# Editing a nanobody against a DsrE family protein

The target, a DsrE family protein: MSSKLLVIIASGERETARTGLMYARNALRNGWMEDVKVVFFGPSESLVVEDDEVAGMARDVALAGESFACKAISDREGLSEGIGRLGVKVEYVGSIISNLIKDGYAPMVW

The starting nanobody, numbered sequentially rather than by an antibody scheme: QVQLVQSGGGLVQAGGSLRLSCAASVRNFRFSFMGWYRQAPGKQRELVADILSDGRTVYADSGKGRFTISRDNAKNTVYLQMNRLKPEDTAVYYCHALRLRKPPIDAWGQGTQVTVSS

The two are predicted to dock like this:
């Protein structure tokens, strides 16, 4: 049973993204899991720079643990600077996600 | 274009307090984040605190419990109250303001020296 968590925030729907980020933040701050990685991958990459509350939650998560966003999407949409300013690492995430899953991180998608 | 003007810094004895202020030169922007970073000699610039336009705050561990950030959106001004200062708080403090969209803008103040003597 894995104690390592991969939280993928894909949704551009505000309340869905907020819920996933709230869980990730709490898991990081309370030590509920051995490790928590967060990946923004999809419409959430626009949401995270467009909604100040979601931006603040992403910042909080990025300060507490390691977070990534998909470089391909963020560059194409002109979001990379804003996402990077949150403390989120802008990287090509396909291999990152795959390697984390291979390393025993349990994925969940929001 | 966007300028951030800092005030407040200086020399203070350990245990003392300082209040830093930083005002944006423009009024037609709402910044998503305003905040403070610091850089000690030989070290990288590090976050101290951020505050969102809605008042939510993010603090780095180094000043948590001693530092308080606040902002006045009408004046585009951010404040850092630093209490129980320690010599290790000695650094140049930089104001930062970030607008994340329409268009994104990343602006820095000129820097203010804070020196805490023992």
């Amino acid at each position: 049973m894995s104690s390592k968590l991969l939280v993928i925030i894909a949704s551009g729907e505000r309340e869905t993204a907020r819920t996933g980020l709230m869980y990730a933040r709490n898991a990081l701050r309370n030590g509920w899991m051995e490790d928590v990685k967060v990946v923004f991958f999809g419409p959430s990459e626009s949401l995270v720079v467009e909604d100040d509350e979601v931006a603040g939650m992403a910042r909080d998560v990025a300060l507490a643990g390691e977070s990534f966003a998909c470089k391909a999407i963020s560059d194409r949409e002109g979001l990379s600077e804003g996402i990077g300013r949150l403390g989120v690492k802008v990287e090509y995430v396909g291999s990152i996600i795959s390697n984390l899953i291979k390393d025993g991180y349990a994925p969940m998608v929001w | 274009q966007v300028q951030l003007v800092q005030s407040g810094g200086g020399l203070v004895q350990a245990g003392g307090s300082l209040r830093l202020s930083c005002a944006a030169s423009v009024r037609n922007f709402r910044f998503s984040f305003m905040g403070w970073y610091r850089q000690a000699p030989g070290k990288q610039r590090e976050l101290v605190a951020d505050i969102l336009s809605d008042g939510r705050t993010v603090y780095a561990d180094s000043g948590k419990g001693r530092f308080t950030i606040s902002r006045d959106n009408a004046k585009n001004t951010v404040y850092l109250q630093m209490n129980r200062l320690k010599p290790e708080d000695t650094a140049v403090y930089y104001c930062h303001a970030l607008r994340l969209r329409k268009p994104p803008i990343d602006a820095w103040g000129q820097g203010t020296q804070v020196t805490v003597s023992s």

All structures and binding outcomes here were predicted by computation, and none was measured.

## 1. R30G+M34Q+L100P

R30G+M34Q+L100P was expected to be a weaker binder than its parent, the starting nanobody. The edits removed a charge and a methionine from CDR1 and put a proline into CDR3. Neither molecule could be placed reliably on the target, so no contacts explained the difference. The starting design remained the parent.

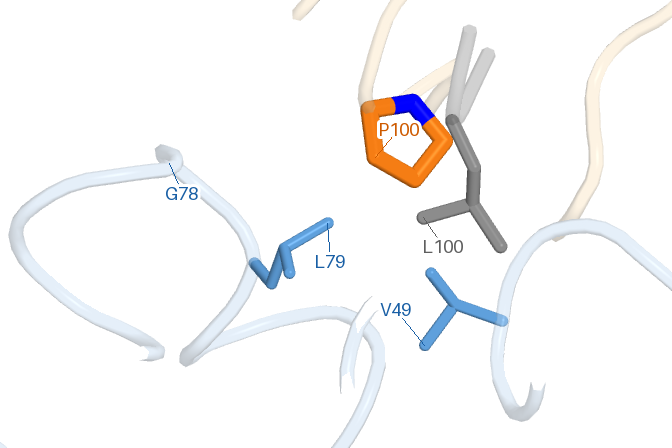
L100P near target V49, G78 and L79, with the parent laid onto the mutant's pose, the old side chain gray, the new one orange and target residues blue. Each close-up shows one of several predicted models, with close polar atoms joined by dashes; the text counts only contacts that most of the models share.

## 2. L52T+P104L

L52T+P104L was expected to be a much stronger binder, and it became the parent. The nanobody now had a well-defined position against the target's helices. In CDR3, L104 lay against target E81 and R85, while T52 in CDR2 only grazed target D52 and G56.

Leucine may have covered the aliphatic stems of those two charged side chains, and losing the proline may have freed the loop. The smaller, polar threonine could equally have suited the space beside target D52. Since the edits came together, neither could take sole credit.

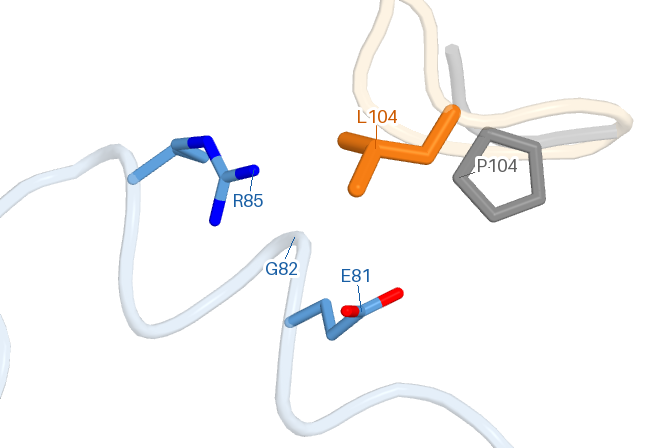
P104L beside target E81, G82 and R85.

## 3. S32L+T52E+D106P

The prediction for S32L+T52E+D106P was a far weaker binder, with no dependable placement. In the parent, binder S32 hydrogen-bonded to target D52, and binder D106 formed a salt bridge with target R85. Leucine and proline could supply neither interaction. T52E also put a carboxylate at a position next to target D52, so each edit was a plausible cause.

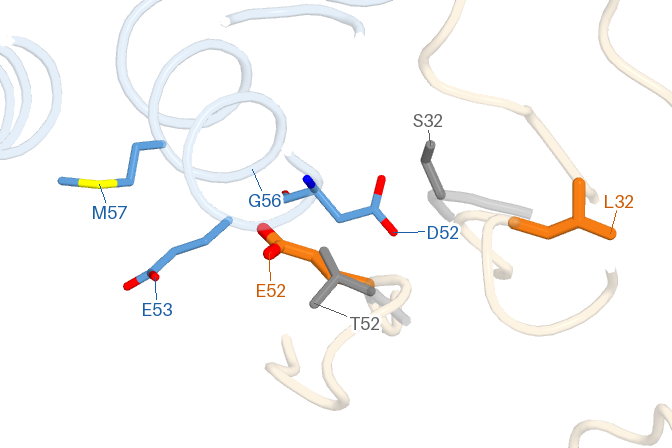
T52E and S32L, laid onto the parent's pose, with target D52, E53, G56 and M57.

## 4. R30F+F33L+D54E

R30F+F33L+D54E was expected to bind much more weakly, and its position became uncertain. The parent's F33 rested on target A55, G56, R59 and L86, where two small residues left room for a ring against the helix. Leucine probably filled that space less well. Binder R30 had only brushed target D52, and D54E preserved a negative charge that already sat close to target E53. F33L was thus the likeliest cause, though it was not isolated.

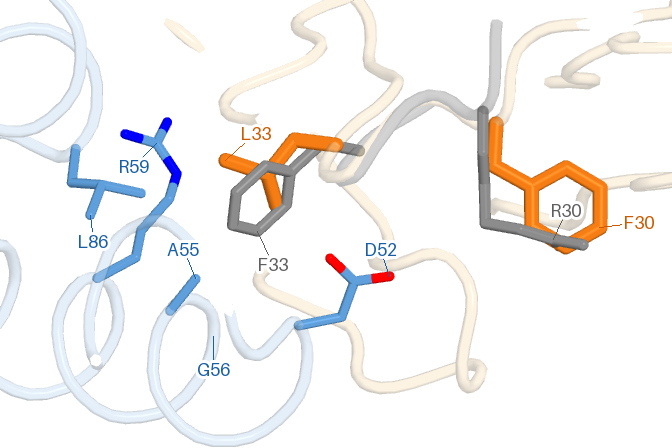
F33L and R30F with target D52, A55, G56, R59 and L86.

## 5. L100I+D106W

With L100I+D106W, the nanobody was expected to be a weaker binder. Its L100 had contacted target V49, G82 and L86, whereas isoleucine missed G82. Binder W106 still lay against target R85 and gained a hydrogen bond to target E81, but the salt bridge was gone.

The whole nanobody also shifted. Its L47 and D50 came to rest against target L63 and R59, respectively, and its R56 approached the like-charged target R29. Binder D54 escaped its unfavorable proximity to target E53, but binder S32 and S53 both lost their hydrogen bonds to target D52. The gains apparently did not repay the lost polar contacts.

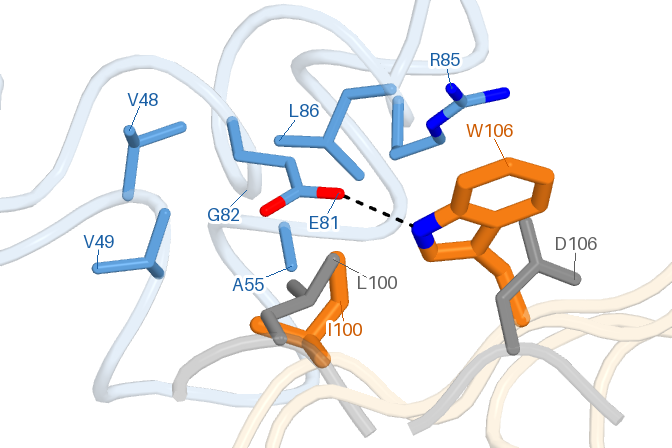
L100I and D106W with target V49, E81, G82, R85 and L86.

## 6. F33P+D50V

A much weaker binder was expected from F33P+D50V, which could not be placed with confidence. Both edits affected target R59, which in the parent lay against binder F33 and formed a salt bridge with binder D50. Taking away the ring and the countercharge together probably left that arginine poorly accommodated, and proline may also have distorted CDR1.

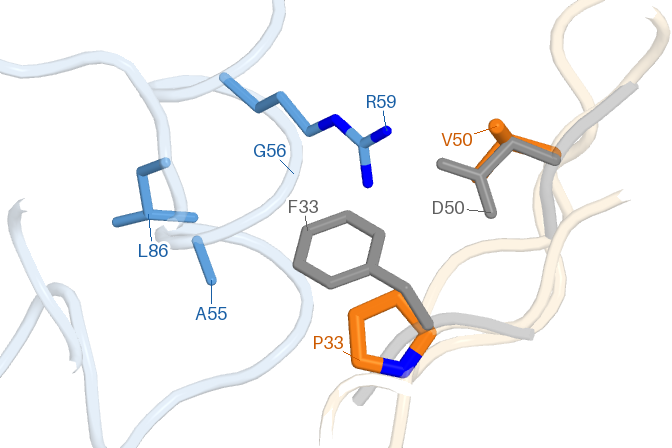
F33P and D50V, laid onto the parent's pose, with target A55, G56, R59 and L86.

## 7. F33M+R56T

F33M+R56T was predicted to be a far weaker binder and had no settled binding mode. Methionine kept position 33 hydrophobic, but lacked the flat face that phenylalanine had presented to target A55 and G56. Binder R56 had lain over target G56 and paired with target D60, despite the nearby positive charge of target R25. Threonine was uncharged and probably too short to replace it. Either loss could have mattered.

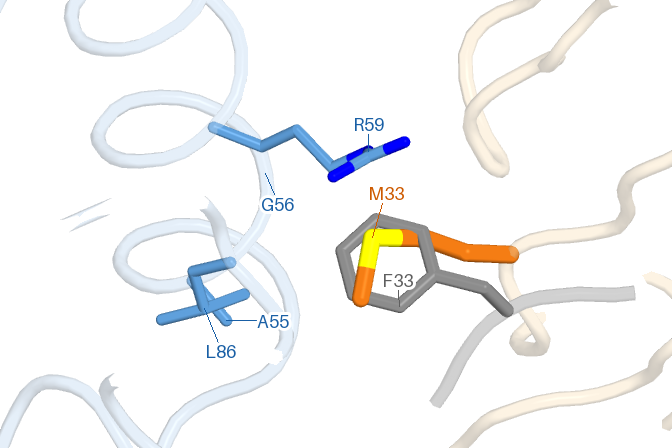
F33M among target A55, G56, R59 and L86.

## 8. D54R+R101I

The mutant D54R+R101I was expected to be a weaker binder. Reversing the charge at binder position 54 turned a repulsion with target E53 into a salt bridge and added contact with target D52, but brought the arginine near target R14. In CDR3, I101 still touched target V49 and E50, yet lost the salt bridge to E50 and the contact with target L79. One ion pair had been traded for another, and the new repulsion or the lost packing may have tipped the balance.

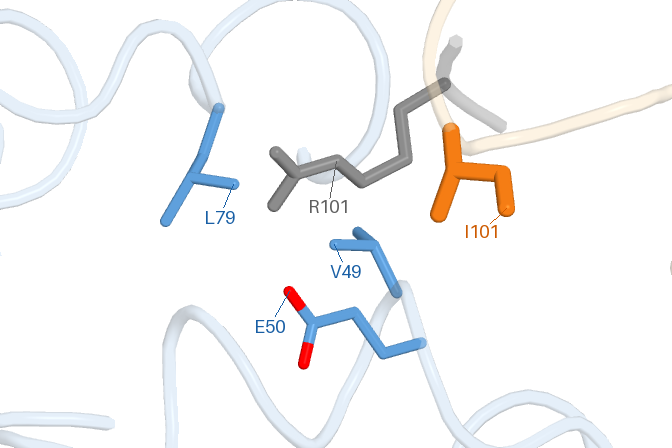
R101I beside target V49, E50 and L79.

## 9. F33P+D50S+L104K

For F33P+D50S+L104K, the expectation was a much weaker binder, and no reliable complex emerged. As in mutant 6, target R59 was deprived of both its aromatic neighbor and its acidic partner, and a polar serine at binder position 50 did not rescue the combination. Lysine at 104 might have paired with target E81, but would also have faced target R85.

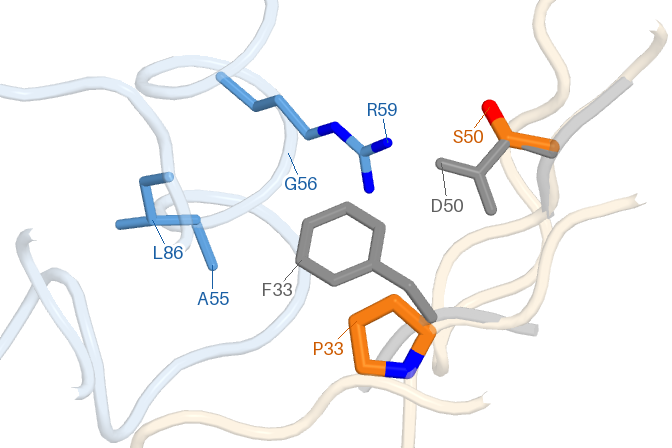
F33P and D50S, laid onto the parent's pose, with target A55, G56, R59 and L86.

## 10. L98F+L104P

L98F+L104P was expected to be a far weaker binder. Both parent leucines had leaned on target R85, with L104 also reaching target E81. Restoring the starting proline brought back an undefined placement even though binder T52 was retained. That fitted an important role for L104 in mutant 2, although the bulkier F98 could also have crowded target R85.

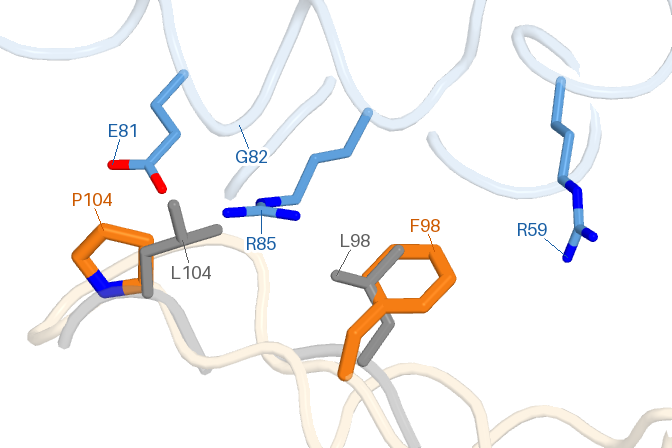
L104P and L98F with target R59, E81, G82 and R85.

## 11. R101Y+L104H+D106Q

R101Y+L104H+D106Q gave a predicted binder much weaker than the parent, with no clear position on the target. The edits removed the charges behind two CDR3 salt bridges, binder R101 to target E50 and binder D106 to target R85. They also replaced the leucine against target E81 and R85 with a polar ring. Hydrogen-bonding groups seemed a poor substitute for that mixture of charge and aliphatic packing.

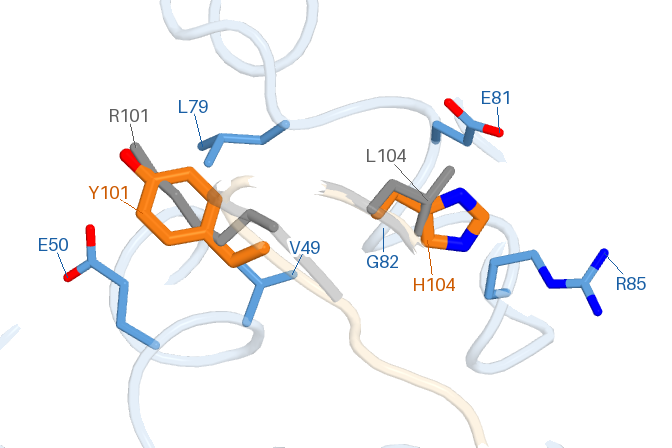
R101Y and L104H with target V49, E50, L79, E81 and R85.

## 12. D54T+V58I

D54T+V58I was expected to be a stronger binder and became the parent, carrying L52T+P104L with it. Threonine at 54 stayed against target E53, but offered a hydrogen bond where aspartate had presented a like charge. Binder V58 had scarcely reached target D60, while isoleucine, one carbon larger, settled against target R59, D60 and L63. Relief of repulsion and fuller packing were both plausible contributions, and their shares could not be separated.

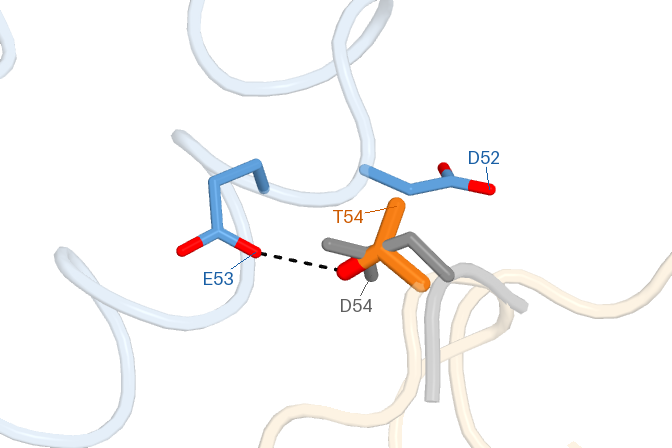
D54T beside target D52 and E53.

## 13. S53E+R56K

S53E+R56K was expected to be a much weaker binder than the new parent. Binder S53 had hydrogen-bonded to target D52, and glutamate put a negative charge there instead. Binder R56, which in this parent paired with target E53 and lay over target G56 and M57, gave way to a lysine with no persistent contact.

The disturbance spread. Binder T54 switched its hydrogen bonding from target E53 to D52, binder S32 lost its bond to target D52, and binder I58 left target L63. The acidic patch appeared to tolerate another carboxylate poorly.

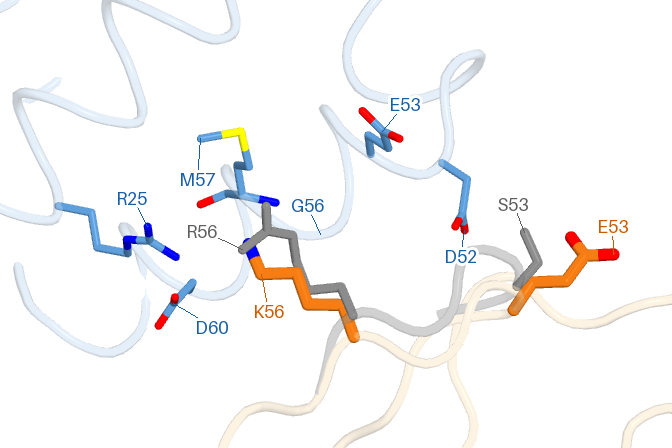
R56K and S53E with target R25, D52, E53, G56, M57 and D60.

## 14. T54Y+R56K

A weaker binder was expected from T54Y+R56K. Tyrosine at 54 lay against target D52 and E53 without making threonine's hydrogen bond. This time binder K56 touched target G56 and formed a salt bridge with target D60, but it remained near target R25 and lacked arginine's contacts with target E53 and M57. Binder L104 also lost contact with target R85. Since mutant 13 shared R56K, its larger drop suggested that S53E was more damaging than T54Y.

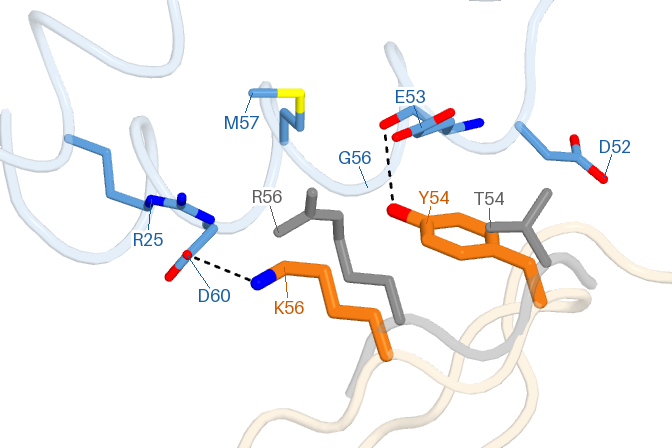
R56K and T54Y with target R25, D52, E53, G56, M57 and D60.

## 15. F33W+D50Y+L98E

The combination F33W+D50Y+L98E was predicted to be a far weaker binder, and its placement was unreliable. Two large rings now had to fit around target R59, which also lost its salt bridge to binder D50, so crowding was a reasonable suspicion. Glutamate at 98 could in principle have paired with target R85, where leucine had rested, but any such benefit did not save the mutant.

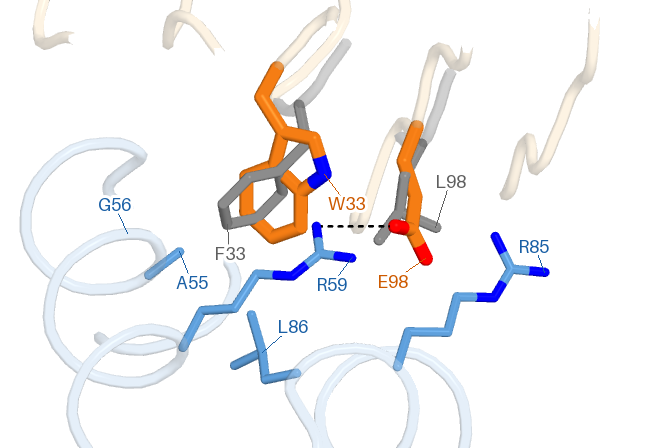
F33W and L98E with target A55, G56, R59, R85 and L86.

## 16. R56Y+K102R+D106E

R56Y+K102R+D106E was expected to be a stronger binder and was kept. Tyrosine at 56 gave up the salt bridge with target E53, but lay along target E53, G56, M57 and D60 and hydrogen-bonded to both R25 and D60. A neutral ring with a hydroxyl seemed well suited to lying between opposite charges, one of which had opposed arginine.

Binder R102 formed a salt bridge with target E50, where lysine had found no lasting partner. Binder E106 kept the ion pair with target R85, though not aspartate's packing, and binder T52 settled against target D52. No edit was isolated as the source of the gain.

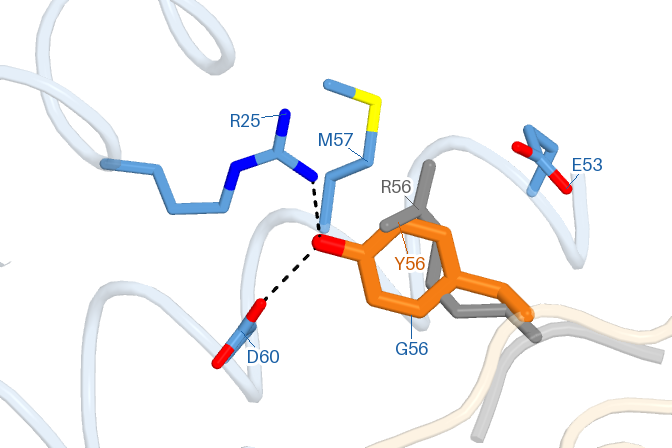
R56Y among target R25, E53, G56, M57 and D60.

## What this target wanted from a binder

Mutant 16 was the best design overall and was expected to be a much stronger binder than the start, with a confidently modelled interface. It carried L52T+D54T+R56Y+V58I+K102R+P104L+D106E.

Its sequence: QVQLVQSGGGLVQAGGSLRLSCAASVRNFRFSFMGWYRQAPGKQRELVADITSTGYTIYADSGKGRFTISRDNAKNTVYLQMNRLKPEDTAVYYCHALRLRRPLIEAWGQGTQVTVSS

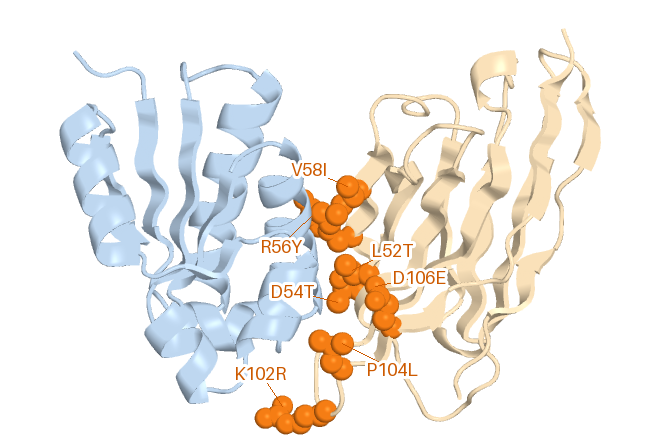
The whole final complex, with the target pale blue, the binder pale orange and side chains that differ from the start as orange spheres.

The predictions favored phenylalanine at binder position 33, against target A55, G56, R59 and L86, with binder D50 and framework Y37 holding target R59. At target D52 and E53, they favored small hydroxyl side chains at binder positions 32, 52, 53 and 54. Further along that helix, the preferred binder residues were tyrosine at 56, between target R25 and D60, and isoleucine at 58.

In CDR3, they favored leucines at 98, 100 and 104 to cover target V49, E81, G82, R85 and L86. Complementary charges accompanied these: arginines at 101 and 102 for target E50, and an acid at 106 for target R85.

Every mutant combined edits, so the warnings remained inferences. The predictions argued against replacing binder F33 or D50, placing acids opposite target D52 and E53, putting lysine at 56, introducing proline into CDR3, or removing that loop's salt bridges.